# Tuning a nanobody against an antibiotic biosynthesis monooxygenase

The target is an antibiotic biosynthesis monooxygenase from Actinomycetota: MAKRVMIATMKANPGQRDELLAQFGDMFAVANAEAGTEVYTLVAGDDPDTVYMIEQYADQAAMDAHMGSESLAALYPKIGPFMADGGAVMGSVHQQLG

The starting nanobody, numbered sequentially along its chain: DVQLVESGGGLVQPGGSLRLSCAASGFTLSVYVMGWFRQAPGKEREFIGAIKWSSGKAFYAVSEWGRFTISRDNSKNTLYLQMNSLRPEDTAVYYCAAGALFVVDNPNFYFYWGQGTLVTVSS

Predicted complex (target, then binder):
């Protein structure tokens, strides 16, 4: 089964990136406990309004479980007040160091 | 308190039209993609299309035949599905859903679902 990757981009409202970044603690606790979640990295982008989340899952089923979780659903109202826009791209691991 | 309520379903003759509505409450919709799905008896849930709420950009399933149009009214927090030239094959329960910040046809990426509204296309 191919490992799955998602790279999410979030654009904060101007001046509110720190508030956006502050909302992810509960989601990290959940992701850390998920056996199928292999990478979960919150990135402050070089653009001061931009945040990335880099995610890797053991397979599609693990990605689906995370994406459908109550914890992810609960995150959205917390980040919404600080976000202007968002999107994501997805793919499969082709080659990885390590 | 997050709630999605579909309405506008009913019995319609082949060739007819219906507009479905989905009223959203308890949401800040700008952070969601809103989608329409349907499920006919004995079949898997089928993606119809979605709209990114913030931009209003709509995206349709490849198999969609240009008969359906998704729109939204931001002032009313309401999503619409206009269905034209209806056929018996369109008979299904129609669901609206709210999910991830990107358009995807995978139902597992949608966090909230309405109860559904039945559309029956029959003579």
């Amino acid at each position: 089964m191919a490992k799955r990757v998602m790279i999410a981009t979030m654009k904060a409202n101007p001046g509110q990136r720190d508030e956006l970044l502050a909302q992810f603690g509960d989601m990290f606790a959940v992701a850390n406990a998920e056996a199928g979640t292999e990478v979960y990295t919150l990135v402050a982008g070089d653009d001061p309004d931009t945040v990335y989340m880099i995610e890797q899952y053991a397979d599609q089923a693990a990605m689906d479980a995370h994406m459908g979780s109550e914890s992810l659903a609960a995150l959205y109202p917390k980040i919404g007040p600080f976000m202007a826009d968002g999107g994501a791209v997805m793919g499969s691991v082709h080659q990885q160091l390590g | 308190d997050v709630q999605l309520v579909e309405s506008g379903g009913g019995l319609v003759q082949p060739g007819g039209s219906l507009r479905l509505s989905c009223a959203a409450s308890g949401f800040t919709l700008s952070v969601y993609v809103m989608g329409w799905f349907r499920q006919a008896p004995g079949k898997e849930r089928e993606f119809i299309g979605a709209i990114k709420w913030s931009s209003g950009k709509a995206f349709y399933a490849v198999s969609e035949w240009g008969r359906f149009t998704i729109s939204r009214d931001n002032s009313k927090n309401t999503l619409y599905l206009q269905m034209n030239s209806l056929r018996p094959e369109d008979t299904a329960v129609y669901y609206c859903a709210a999910g991830a910040l990107f358009v995807v046809d995978n139902p597992n990426f949608y966090f909230y679902w309405g109860q559904g509204t039945l559309v029956t296309v029959s003579s």

All structures and binding outcomes here are computed predictions, not measurements.

## 1. What does alanine do at position 32?

The first candidate carries p.Tyr32Ala in the nanobody's CDR1 loop, removing a ring that rests against target Tyr76. It scores far below the starting design, which remains the template for further mutations. No reliable binding pose emerges, suggesting that this ring contact helps position the nanobody.

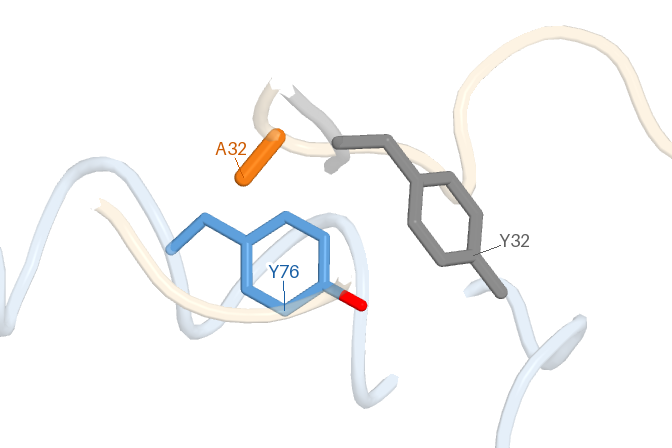
Here p.Tyr32Ala is shown with the old binder laid onto the new pose, the old side chain gray, the new one orange and target Tyr76 blue. Here and below, any dashes link polar atoms that lie close in one sampled model; the discussion ignores those that don't recur across predictions.

## 2. How do isoleucines fare at positions 31 and 101?

In p.Val31Ile/p.Leu101Ile, one side chain gains a carbon and the other moves its branch toward the backbone. Binder Val31 touches target Tyr76 and Gly80, while Leu101, in CDR3, lies against target Tyr76, Met83 and Gly86. This candidate scores far above the starting design and becomes the template.

Ile31 adds target Pro77 and Pro81 and, like position 101, now hydrogen-bonds to Tyr76 through its backbone. Ile101 sits against target Asp85 and Gly86, and binder Phe102 shifts onto target Met10 and Met83. A closer nonpolar fit may outweigh the hydrogen bonds lost at target Asp64 and Gly68, though neither mutation can be credited alone.

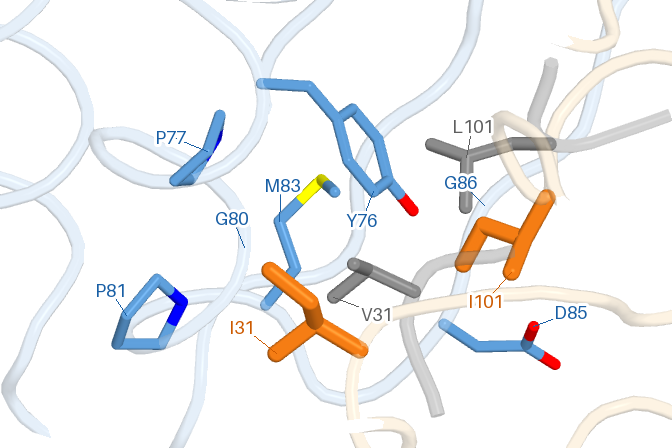
The pair p.Val31Ile/p.Leu101Ile appears with target Tyr76, Pro77, Pro81, Met83 and Asp85.

## 3. What happens with a charge at position 102?

Binder Phe102 lies among target Met10, Tyr76, Ile79, Met83, Gly86 and Gly87, and shares a backbone hydrogen bond with Ala88. With p.Phe102Asp, the candidate scores far below the template. Aspartate meets only target Met6, Gly87 and Ala88, and the backbone bond is gone. A short, charged group is probably ill suited to so greasy a patch.

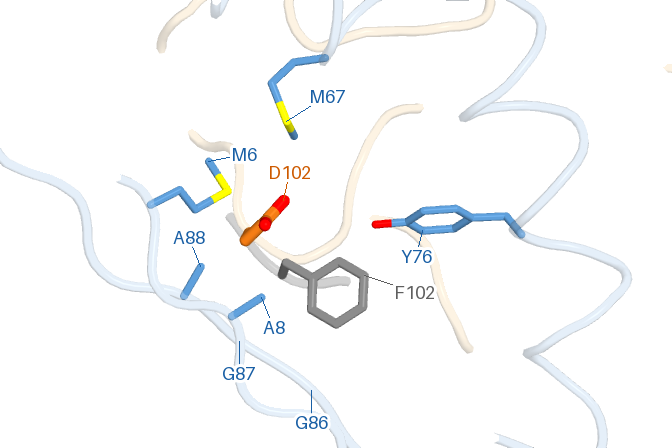
Target Met6, Tyr76, Gly87 and Ala88 are drawn around p.Phe102Asp.

## 4. How does leucine compare with phenylalanine at position 111?

The mutation p.Phe111Leu replaces a CDR3 ring that spans Leu72, Ala73 and Tyr76 on a target helix. The result scores far below the template. Leucine keeps the latter two contacts but misses Leu72, so this position seems to need reach or a flat face as well as hydrophobicity.

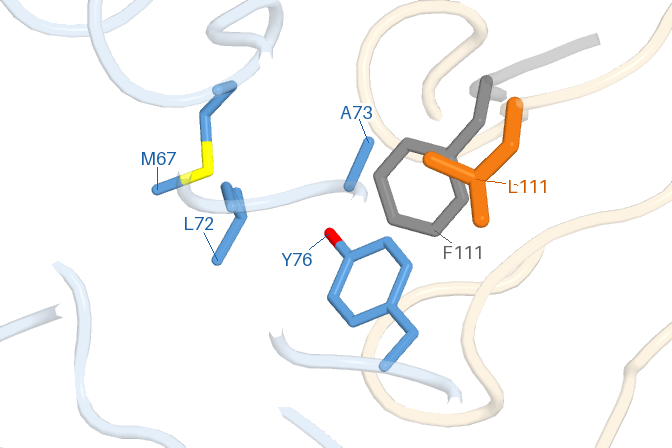
This view places p.Phe111Leu beside target Leu72, Ala73 and Tyr76.

## 5. What comes of leucine at 31 with glutamine at 102?

Next, p.Ile31Leu/p.Phe102Gln alters the binder's contacts with the target helix around Pro77 and the patch around Met10. The pair scores far below the template, and its placement on the target is uncertain. Trading a nonpolar ring for an amide is a plausible cause, but the new branching at 31 could contribute.

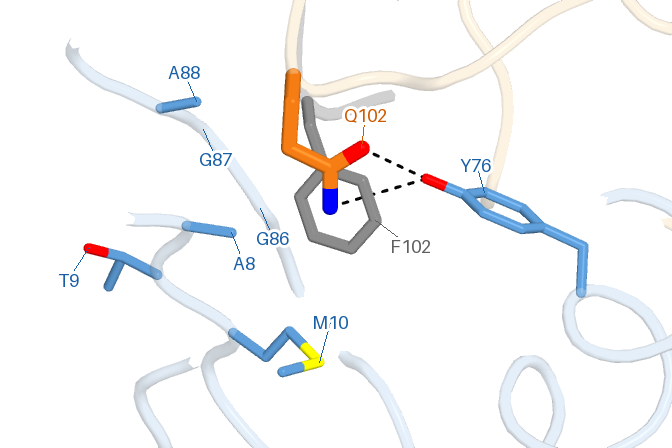
The p.Phe102Gln site is shown with target Met10, Tyr76 and Ala88.

## 6. What if glutamine and methionine replace two rings?

Binder Tyr32 and Phe111 both lean on target Tyr76, and Phe111 also reaches Leu72 and Ala73. Changing them through p.Tyr32Gln/p.Phe111Met gives a candidate that scores far below the template. The model settles on no dependable complex. Flexible chains may hold Tyr76 less well than rings, although the two effects cannot be separated.

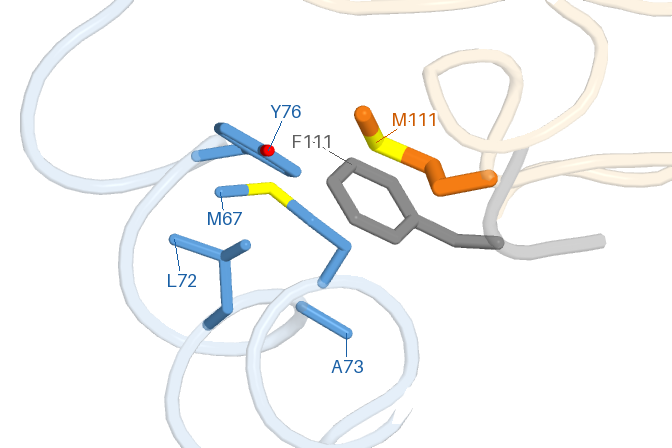
Target Met67, Leu72, Ala73 and Tyr76 accompany p.Phe111Met.

## 7. How do neighboring aromatics behave in CDR3?

With p.Ile101Phe/p.Phe102Tyr, a ring replaces the isoleucine beside target Asp85 and Gly86, and the ring on target Met10 and Met83 gains a hydroxyl. This candidate scores below the template.

Phe101 takes over much of the patch that Phe102 occupied, while Tyr102 moves to target Met6, Met67 and Ala88. Binder Ile31 also loses its hydrogen bond to target Tyr76. Keeping a ring on the patch may explain why the drop is smaller than with aspartate at 102.

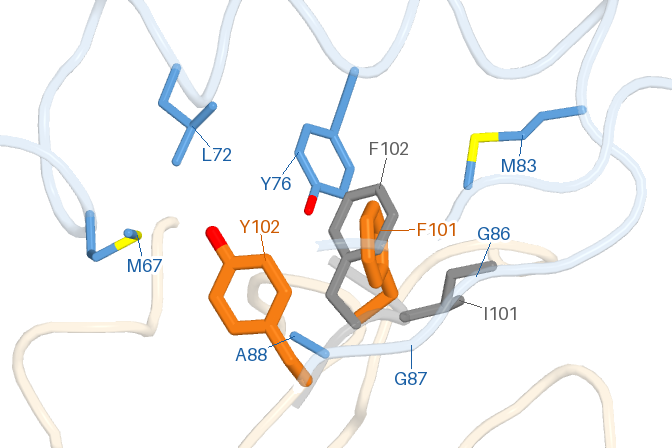
The pair p.Ile101Phe/p.Phe102Tyr is seen with target Met67, Tyr76, Met83 and Ala88.

## 8. What does arginine bring to position 32?

In p.Tyr32Arg, a long, positive side chain replaces the ring next to target Tyr76. It scores far below the template, with no trustworthy pose. Arginine can stack on aromatic rings, but here it apparently cannot supply tyrosine's shape.

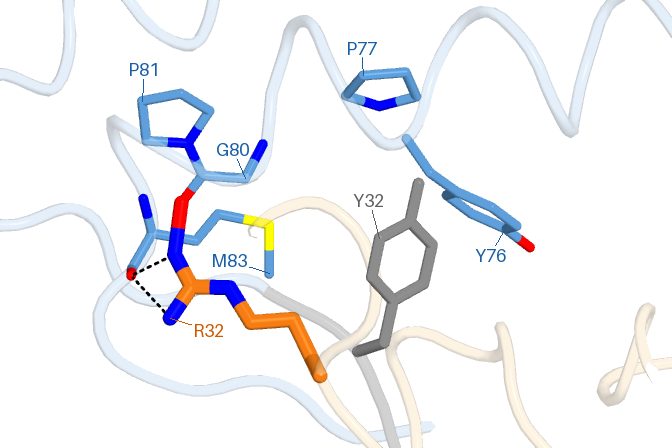
A close-up shows p.Tyr32Arg with target Tyr76, Pro77 and Pro81.

## 9. How does serine fare at position 109?

Binder Phe109 touches target Met6 and Met67, and p.Phe109Ser makes it small and polar. The candidate scores above the template and takes its place, carrying both isoleucines forward.

Serine still touches Met67, and neighboring binder Asn108 regains its backbone hydrogen bond with target Gly68. Removing bulk may let this stretch of CDR3 settle more comfortably.

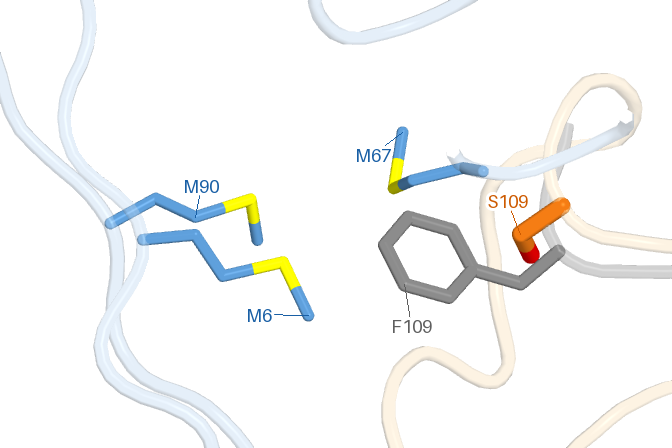
Target Met6, Met67 and Met90 frame p.Phe109Ser.

## 10. What does an amide do at position 101?

The mutation p.Ile101Asn changes a side chain that now contacts target Met83, Asp85 and Gly86. Asparagine scores far below the template. The backbone hydrogen bond to target Tyr76 survives, but the packing disappears, and binder Phe102 loses its contact with target Ile79 and its bond to Ala88. A hydrophobic residue at 101 probably helps seat the loop.

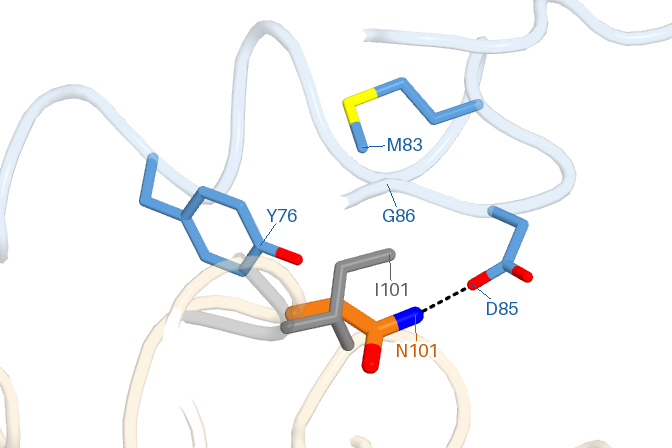
Here p.Ile101Asn appears with target Tyr76, Met83, Asp85 and Gly86.

## 11. What follows from shortening residue 108?

Binder Asn108 touches and hydrogen-bonds to target Asp64, while its backbone bonds to target Gly68. A candidate with p.Asn108Ser scores about level with the template, which keeps its asparagine. Serine preserves everything except the hydrogen bond to Asp64, suggesting that this bond adds little.

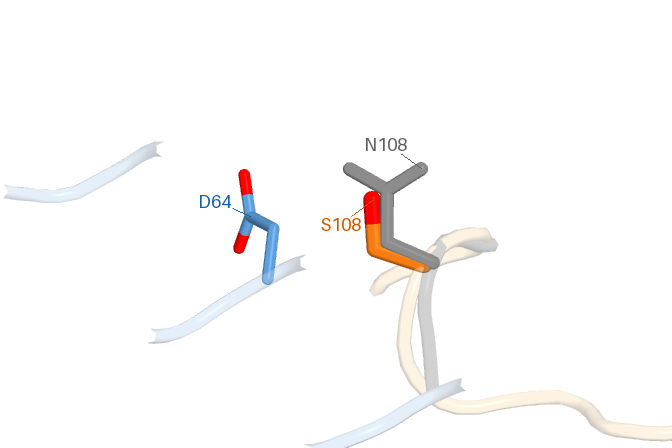
Target Asp64 is drawn beside p.Asn108Ser.

## 12. How does leucine at 111 fare alongside Ser109?

On the updated template, p.Phe111Leu again replaces the ring lying across target Leu72, Ala73 and Tyr76. Once more it scores far below the template. The Leu72 contact is lost, and binder Ile31 and Ser109 also part from target Pro77 and Met67, respectively. The repeat supports the idea that reaching Leu72 matters.

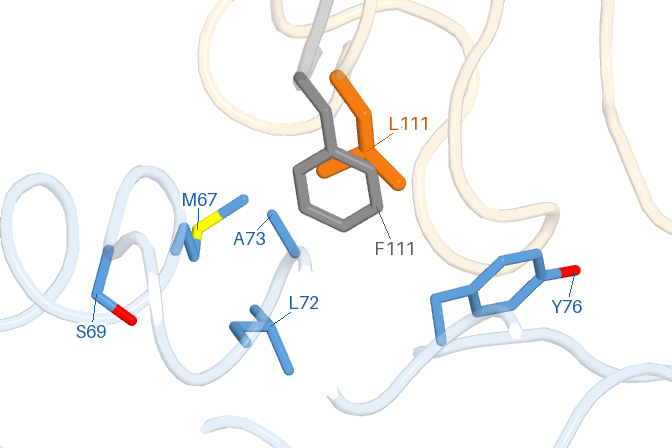
This view of p.Phe111Leu includes target Met67, Leu72, Ala73 and Tyr76.

## 13. What happens with glycine at position 32?

With p.Tyr32Gly, the side chain against target Tyr76 is removed and the backbone gains freedom. The candidate scores far below the template and cannot be placed with confidence. Since alanine and arginine behave similarly, the missing tyrosine is a likelier cause than flexibility alone.

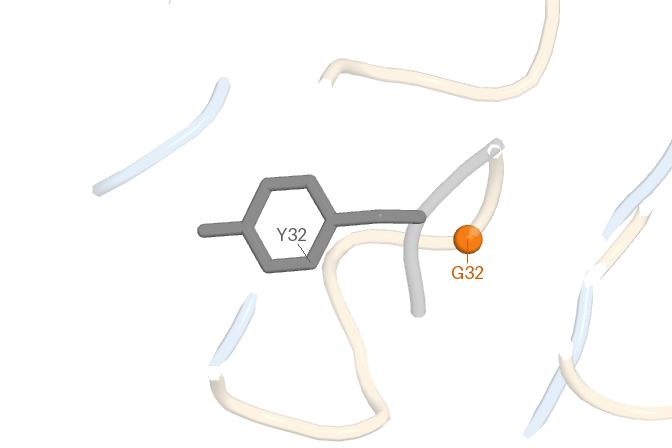
The p.Tyr32Gly site is shown with the old binder laid onto the new pose.

## 14. How does histidine compare with lysine in CDR2?

Binder Lys52 forms a salt bridge with target Asp85 and a hydrogen bond to the backbone of Gly86. After p.Lys52His, the design scores far below the template. Histidine makes neither interaction and only grazes Gly86, probably because it is shorter and mostly uncharged at neutral pH.

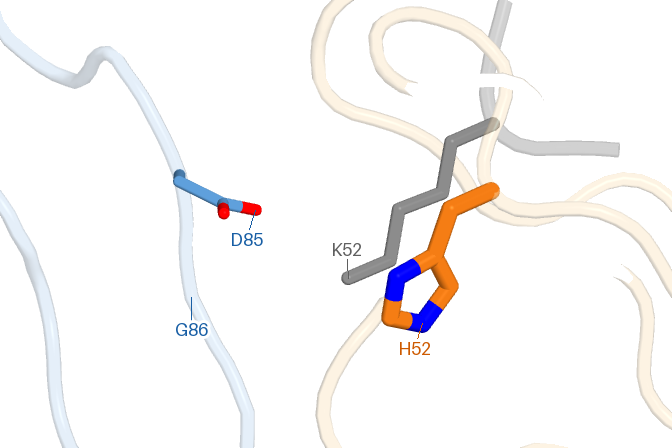
Target Asp85 and Gly86 are pictured with p.Lys52His.

## 15. What does methionine do at position 102?

The mutation p.Phe102Met puts a flexible, nonpolar chain where a ring meets target Met10, Ile79, Met83, Gly86 and Gly87. It scores far below the template and yields no convincing pose. Hydrophobicity alone appears insufficient, perhaps because a flat ring lies better against the exposed backbone of the glycines.

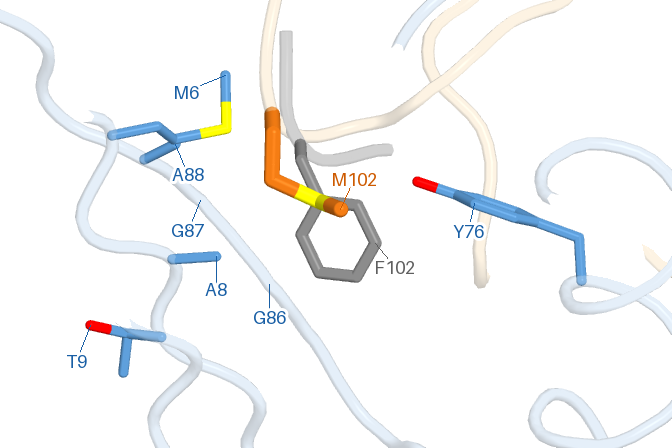
A close-up sets p.Phe102Met among target Tyr76, Gly86, Gly87 and Ala88.

## 16. And what about histidine there?

In p.Phe102His, the residue on that same target patch stays aromatic but becomes smaller and more polar. This candidate also scores far below the template. There is no reliable pose to inspect, but the result suggests that the ring's size and nonpolar character both count.

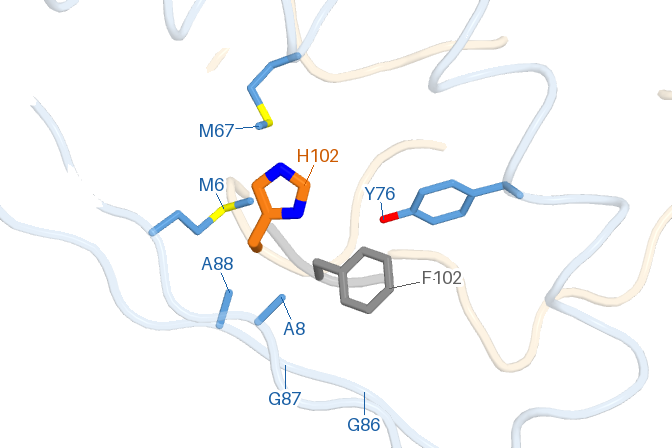
Target Met6, Tyr76, Gly87 and Ala88 are shown around p.Phe102His.

## 17. How do longer side chains fare at 31 and 108?

The pair p.Ile31Met/p.Asn108Arg replaces the isoleucine on target Tyr76, Pro77, Gly80 and Pro81, and the asparagine bonded to target Asp64 and Gly68. Together they score far below the template.

Binder Met31 reaches target Met83 but loses both prolines and the hydrogen bond to Tyr76. Arg108 only brushes Asp64 and Gly68, forming no salt bridge despite its charge. Either set of losses could explain the drop.

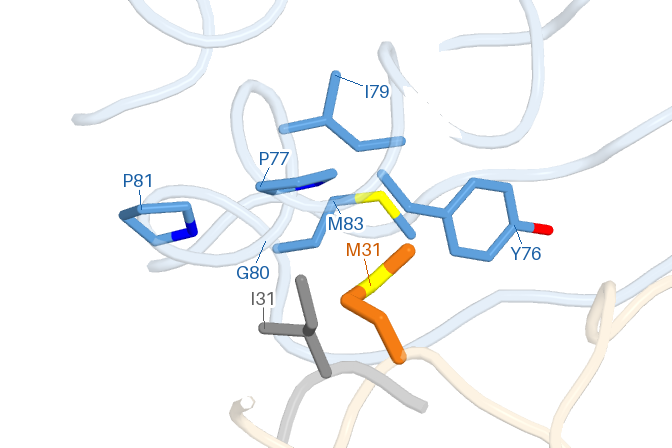
The p.Ile31Met site appears with target Tyr76, Pro77, Pro81 and Met83.

## What does this target want from a binder?

The best design is candidate 9, p.Val31Ile/p.Leu101Ile/p.Phe109Ser, which scores far above the start and has a confidently predicted interface.

Its sequence is: DVQLVESGGGLVQPGGSLRLSCAASGFTLSIYVMGWFRQAPGKEREFIGAIKWSSGKAFYAVSEWGRFTISRDNSKNTLYLQMNSLRPEDTAVYYCAAGAIFVVDNPNSYFYWGQGTLVTVSS

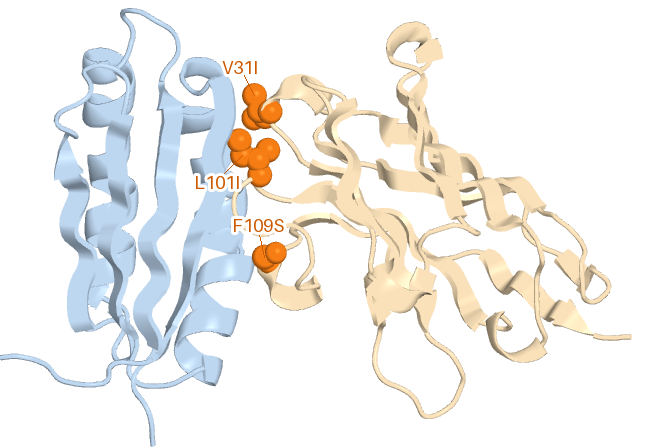
The whole final complex has the target in pale blue, the binder in pale orange and the side chains changed from the start as orange spheres.

The predictions favor a binder that surrounds target Tyr76, here with Ile31, Tyr32, Ala100 and Phe111, plus backbone hydrogen bonds from positions 31 and 101. They prefer large rings at 32 and 111, the latter reaching target Leu72, and branched, nonpolar isoleucines at 31 and 101, whose gain is seen only as a pair. They also favor phenylalanine at 102 on the target's Met10, Ile79 and Met83 patch, and a long, positive lysine at 52 opposite target Asp85.

Near target Asp64, Met67 and Gly68, the predictions favor modest polar side chains: serine at 109, and asparagine or serine at 108 with its backbone bond intact. They argue against polar residues at 101 or 102, giving up the rings at 32, 102 or 111, and breaking the salt bridge.